# Redesigning a minibinder against a MEDS domain-containing protein

The target is a MEDS domain-containing protein from Candidatus Nitrosotenuis uzonensis.

Target sequence: MSEQGEPVKFIQALKEKVSLVMFYEDMAYSRSLEYLFLRLGLERGQKTMYLLRDTAKNVEDHAILLGIDPSLVRSKIQVFNTTAQKREHIIQAVEAFIATQKNTPTRIILQNNEFSTEQQTDLIRIESALSELYAKNNISVLVSYDAEPLSDASFMQQVINMHDHVIFAPTFGKGLVIKTR

Starting binder: MSEEEEEEERHKYFERILKFFVRMFKKLIKGLPSSKDKKSYRIMIKFLEALEEAFEEFIEEEERER

Predicted structure:
């Protein structure tokens, strides 16, 4: 079982900026990997913007339960609740966040769950904007997708090709990391 | 947990992982007709290698438990 925790070990070994996409089945496992990515940024003095369908209070409470200092949680984690947000608003929020960091290393986590086929066009446009921002700025990116609602066969391949690595994260203790470029 | 329950849990764990990778592989294959990119084929080769490793680990685990 040499590959057990491969996503965990991979994330822990990251040294330079990176763009990652993750497909998951178990939200608890995917959240643990997202928080690992975030925590490693905090250890390096990096602020994280976490975009997800959840409130700032819930994210902050979970981070504190994981042992992150409450003062760091408030100062280094910026939560953007994506519920009912249009594509342009999400992109604008990320751009504003990056601008406030004055080219210091930062991290972006975008979690996508409970999405429909109609939303996939918007997701591709968000991914394209993130890819351009990644190329031009000192940021690391992690985008996650619930594998269950994926219905468009070409969507997955398009998204994978926009990132440096793809993570397949089925459940605790197992996964696969593939370099795409 | 009994030995029987532990063995059942290990088999369920491997089955869940294999089913997930099979579902992901099926999605990757369905995307090939709309993609002309050789990267997609390399990604699929890597995925097949991971599946092979998962099967080998499962077989070895079954053999050790006989």
């Amino acid at each position: 079982m040499s590959e057990q925790g491969e996503p965990v070990k991979f994330i822990q070994a990251l040294k330079e900026k990176v763009s990652l996409v993750m497909f998951y089945e178990d939200m608890a496992y995917s959240r643990s990997l997202e928080y690992l990515f975030l925590r490693l940024g905090l250890e390096r003095g990096q602020k994280t913007m976490y975009l997800l369908r959840d409130t700032a209070k819930n994210v902050e409470d979970h981070a504190i339960l994981l042992g992150i200092d409450p003062s760091l949680v408030r100062s280094k984690i910026q939560v953007f609740n994506t519920t009912a947000q249009k594509r342009e608003h999400i992109i604008q929020a990320v751009e504003a966040f990056i601008a406030t960091q004055k080219n210091t290393p930062t991290r972006i986590i975008l979690q996508n769950n409970e999405f429909s086929t109609e939303q996939q066009t918007d997701l591709i446009r968000i991914e394209s904007a993130l890819s351009e921002l990644y190329a031009k700025n000192n940021i690391s990116v992690l985008v996650s997708y619930d594998a269950e609602p994926l219905s468009d066969a070409s969507f997955m391949q398009q998204v994978i090709n926009m990132h440096d690595h793809v993570i397949f994260a089925p459940t605790f203790g197992k996964g696969l990391v593939i370099k795409t470029r | 947990m009994s030995e029987e329950e532990e063995e059942e849990e290990r088999h369920k764990y491997f089955e869940r992982i294999l089913k997930f990778f099979v579902r992901m592989f099926k999605k990757l294959i369905k995307g090939l007709p709309s993609s002309k990119d050789k990267k997609s084929y390399r990604i699929m080769i890597k995925f097949l290698e991971a599946l092979e490793e998962a099967f080998e680990e499962f077989i070895e685990e079954e053999e050790r438990e006989r």

All structures and binding effects here are computed predictions, with no experimental measurements behind them.

## Step 1: Y13S, L32S and S35K

On the binder's first helix, Y13 rests against target T171 and hydrogen-bonds to the backbone of F172 and G173, while L32 grazes target Q157. Binder loop residue S35 has no lasting contact. With these replacements, predicted binding drops. No reliable bound structure emerges. Losing the tyrosine's contacts is a plausible cause, but the three effects cannot be separated.

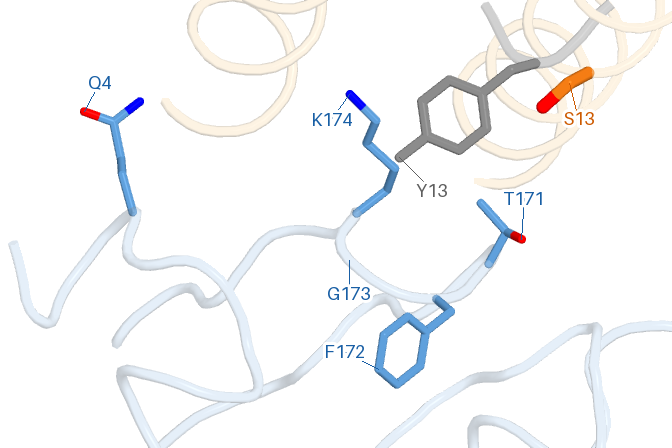
Y13S near target Q4 and T171 to K174, with the old side chain gray, the new one orange and target residues blue. Each close-up shows one of several predicted models, with close polar atoms joined by dashes; the text follows the consensus of the predictions, so the two can differ.

## Step 2: F21N

The starting design remains the baseline, and its first-helix F21 lies against target P170, G175 and L176. In the calculation, asparagine hurts binding. The binder's placement becomes uncertain, presumably because a small polar amide cannot cover this nonpolar patch as a ring does.

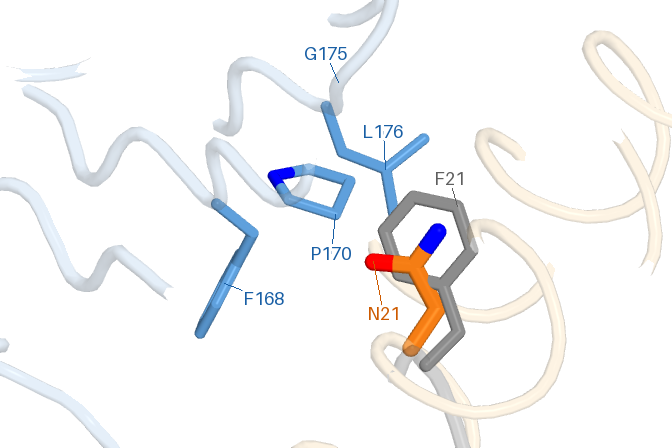
F21N beside target F168, P170, G175 and L176.

## Step 3: M24I

One turn along, binder M24 touches target A147 and F168. Isoleucine is predicted to weaken binding. There is no dependable pose to inspect, but its shorter, branched side chain may fit less well than flexible methionine.

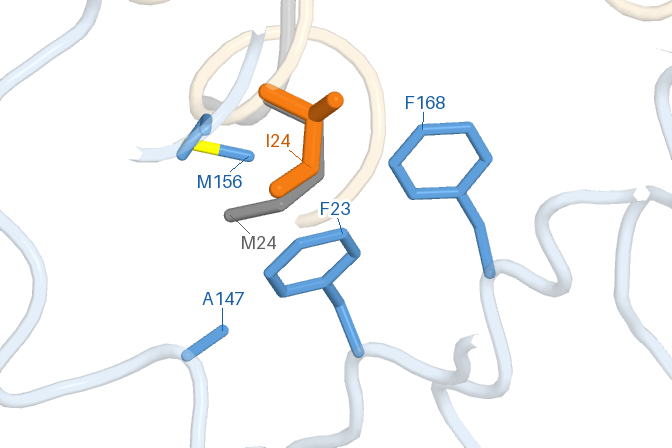
M24I with target F23, A147, M156 and F168.

## Step 4: R16Q

R16, on the binder's first helix, forms a salt bridge with target D26. Glutamine probably impairs binding, going by the prediction. The complex is no longer modelled with confidence, and losing the positive charge beside an acidic loop is the likely reason.

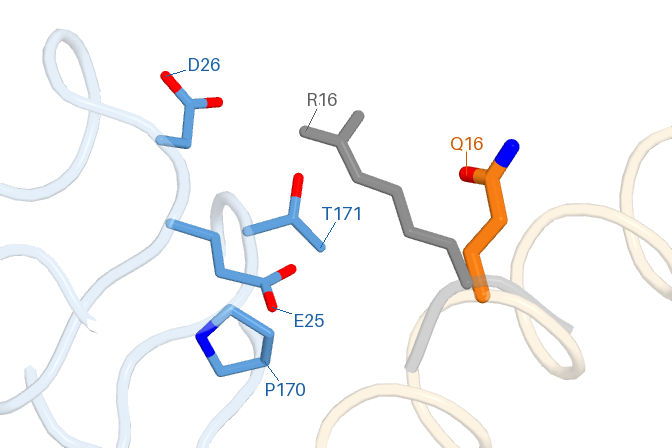
R16Q near target E25, D26, P170 and T171.

## Step 5: A54L

A54, on the binder's second helix, makes no consistent target contact. Given leucine here, computed binding rises. L54 reaches target K174, and may help by covering the hydrocarbon part of that lysine. A54L joins the baseline.

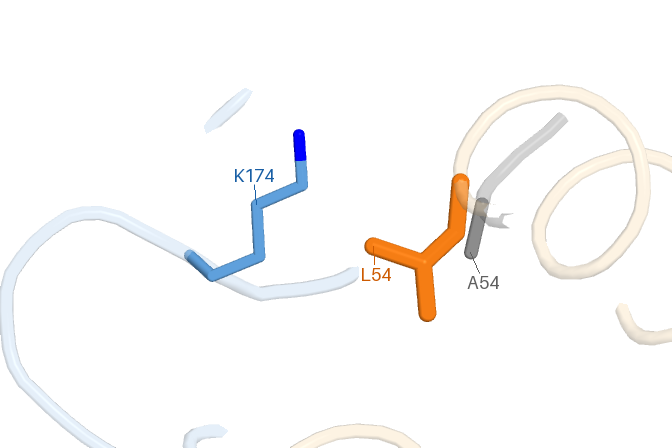
A54L next to target K174.

## Step 6: F14D, A50L and L51V

In the binder, second-helix A50 sits against target L176, while neighbouring L51 and first-helix F14 have no regular partner on the target. Evaluated together, the replacements hurt predicted binding badly and are dropped. No trustworthy pose remains. Leucine might crowd target L176, or the other changes might disturb the binder's own fold.

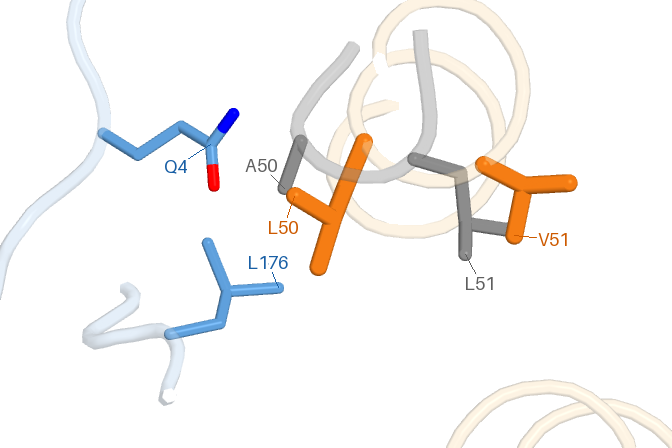
A50L and L51V with target Q4 and L176.

## Step 7: L28F

Binder L28, in the first helix, touches target M156 and hydrogen-bonds through its backbone to Q157. Phenylalanine weakens modelled binding, so leucine stays. The docking is too uncertain to show new contacts, though the ring may be too bulky against this target helix.

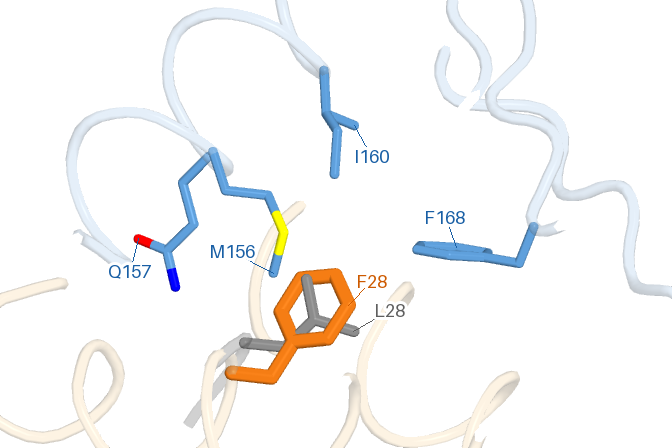
L28F among target M156, Q157, I160 and F168.

## Step 8: F21Y, K46R and F47L

Binder F21 contacts target F168, P170, G175 and L176. On the binder's second helix, K46 touches target I178, and F47 covers target F168, L176 and I178. This set is expected to improve binding greatly, and all three enter the baseline.

Y21 stays against target P170 and adds a hydrogen bond to the G175 backbone. R46 forms a salt bridge with target E6, hydrogen-bonds to the V177 backbone and lies along L176 and I178. The smaller L47 keeps only target L176. Elsewhere, binder Y13, R16 and K39 gain contacts with target K174, T171 and T180 respectively, while binder L28 loses its hydrogen bond.

The hydroxyl and guanidinium groups plausibly help by adding polar bonds while preserving much of the packing, but no single replacement can take the credit.

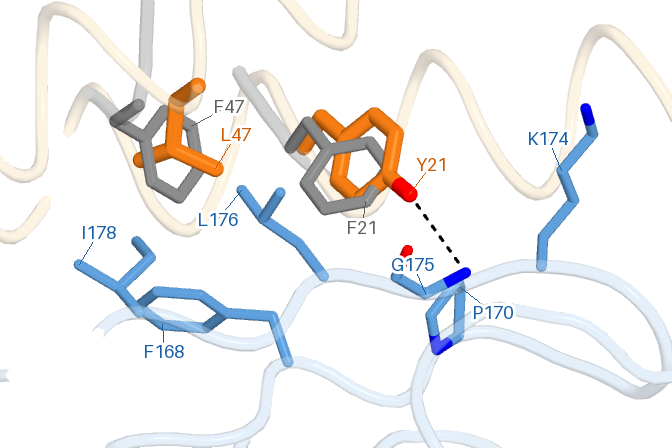
F21Y and F47L with target F168, P170, K174, G175, L176 and I178.

## Step 9: Y13T, R46V and E57D

Binder Y13 now contacts target T171, F172 and K174, and binder R46 spans target E6 and L176 to I178. Second-helix E57 pairs with target K174. With these replacements, predicted binding falls, and the baseline stands.

T13 only brushes target T171, V46 retains just target I178, and D57 loses the salt bridge. Binder Y21 also gives up its hydrogen bond. All three new side chains are shorter, suggesting that reach matters, though their individual costs are unknown.

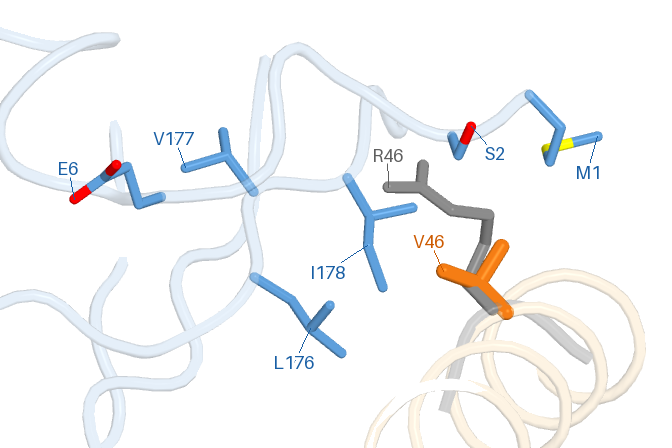
R46V near target E6, L176, V177 and I178.

## Step 10: G31V

Binder G31, late in the first helix, skims target A153 and Q157. Valine neither helps nor hurts computed binding appreciably. It settles against both residues, while binder R16 loses contact with target T171. Extra packing here seems to buy little, and glycine stays.

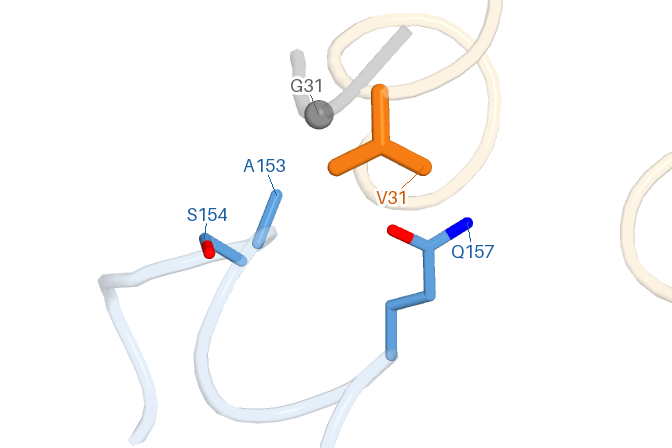
G31V beside target A153, S154 and Q157.

## Step 11: M24F

Binder M24 still rests on target A147 and F168. Phenylalanine weakens predicted binding and is not kept.

The ring retains both contacts and adds target F23, L150 and M156, and other binder residues gain contacts too. However, binder R23 loses its salt bridge to target E25, and binder R16 leaves target T171. With isoleucine also faring worse, this site may prefer a flexible, unbranched chain.

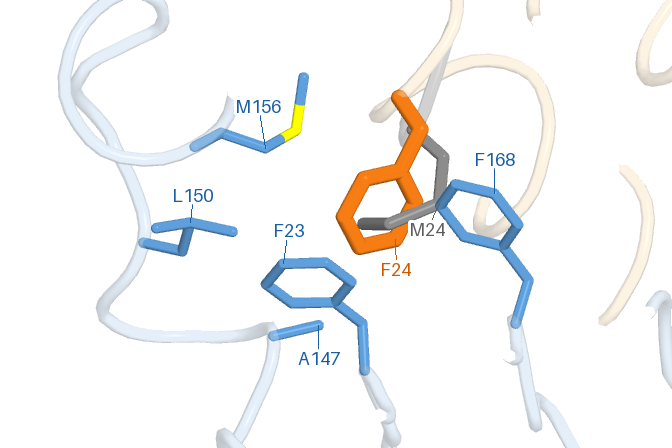
M24F among target F23, A147, L150, M156 and F168.

## Step 12: F20Y, L32I and K39H

On the binder's first helix, F20 nestles among target Y24, E25 and F168 to P170, and L32 grazes target Q157. Second-helix K39 touches target T180 and bonds to its backbone. The prediction is that this combination impairs binding, so it is set aside.

Y20 adds hydrogen bonds to the backbone of target F23 and A169, and H39 preserves the lysine's contacts. I32 loses target Q157, and binder Y13 loses target K174. The contacts do not clearly explain the result, although burying a hydroxyl can cost more than its bonds repay.

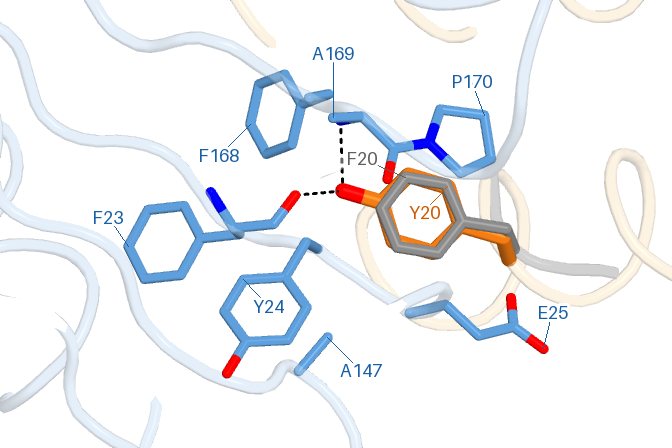
F20Y with target F23 to E25, A147 and F168 to P170.

## Step 13: K27L

Binder K27, in the first helix, lies against target L150 and M156 and hydrogen-bonds to the L150 backbone. With leucine, modelled binding rises, and K27L is carried forward.

L27 lacks that bond but contacts target L150, S151 and M156. Binder R23 trades its salt bridge for hydrogen bonds to the backbone of target A147 and E148, and nearby packing shifts. Leucine likely suits this greasy patch because it covers it without bringing a charge.

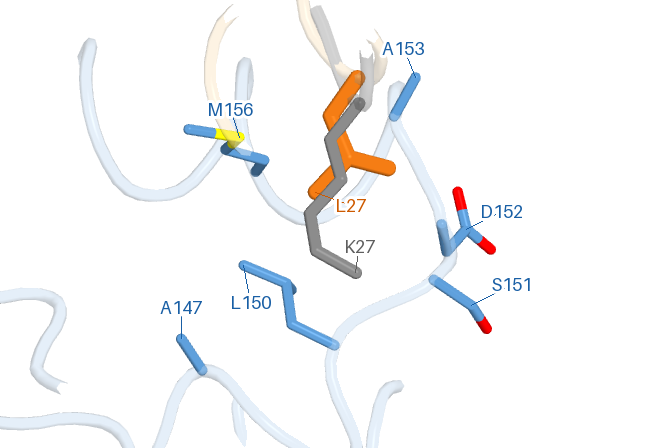
K27L near target A147, L150, S151 and M156.

## Step 14: I43Y

I43, on the binder's second helix, meets target I160, F168 and I178. Tyrosine probably makes no real difference to predicted binding. It exchanges target F168 for T180 and keeps the others, apparently an even trade. The baseline keeps isoleucine.

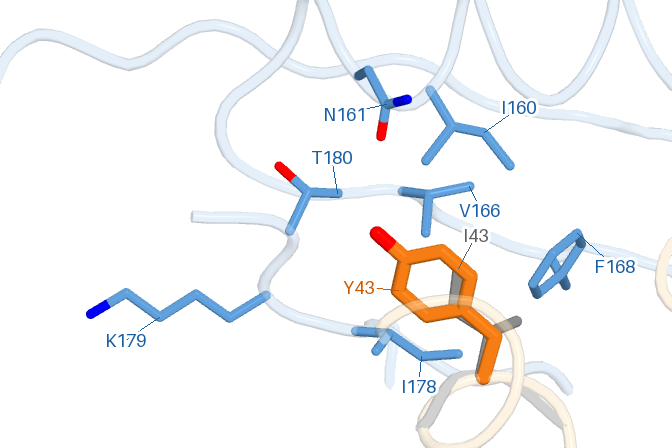
I43Y with target I160, F168, I178 and T180.

## Step 15: L54Y

In the current baseline, binder L54 makes only glancing contact with target K174. Tyrosine sharply weakens computed binding, so leucine stays.

Y54 finds no stable target partner. Binder Y13 loses its hydrogen bond to target F172, although binder M24, L27 and L47 gain packing. The large ring may unsettle this end of the interface, but the contacts hardly account for so big a drop.

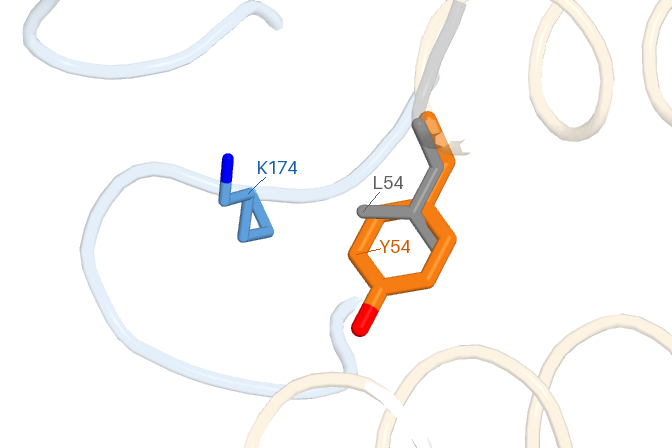
L54Y next to target K174.

## Step 16: L51V

Binder L51 has no persistent target contact. Evaluated alone, valine leaves predicted binding about level and is not adopted. It also stays clear of the target, while binder R16 and M24 pick up target E25 and L150 respectively. This points toward F14D or A50L as the trouble in step 6, though the baseline has since changed.

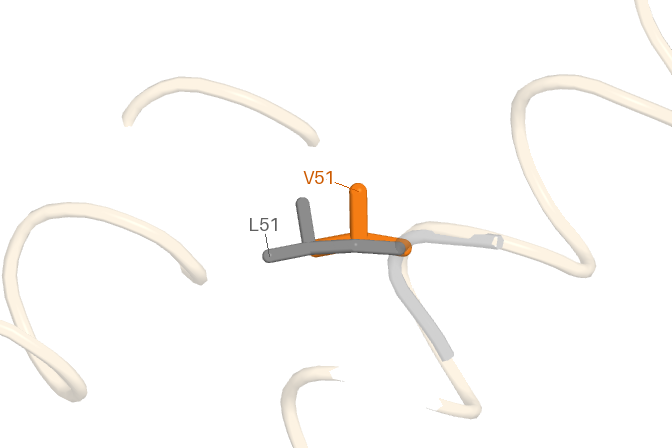
L51V, with no target residue near enough to draw.

## The resulting design

The best design carries F21Y, K27L, K46R, F47L and A54L. It has a confidently modelled interface and is predicted to bind far better than the starting binder.

Final sequence: MSEEEEEEERHKYFERILKFYVRMFKLLIKGLPSSKDKKSYRIMIRLLEALEELFEEFIEEEERER

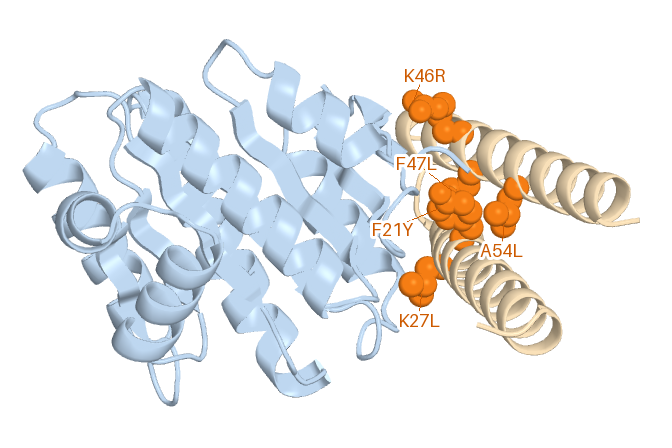
The whole final complex, with the target pale blue, the binder pale orange and the replaced side chains as orange spheres.

## What this target wants from a binder

The predictions favor nonpolar coverage of target L150, M156, F168, P170, L176 and I178, together with hydrogen bonds to exposed target backbone.

On the binder's first helix, that means aromatic rings at Y13, F20 and Y21, flexible methionine at 24, leucines at 27 and 28, and a positive R16 facing target D26. On the second, the favored design has a hydrophobic residue at 43, leucines at 47 and 54, and long charged side chains at R46 and E57 reaching target E6 and K174. The preferences at 13, 20, 46, 47 and 57, and for tyrosine over phenylalanine at 21, rest on combined replacements.

The predictions argue against a small polar residue at binder position 21, removing the charge at 16, isoleucine at 24, and aromatic rings at 24, 28 or 54, even where a ring adds contacts.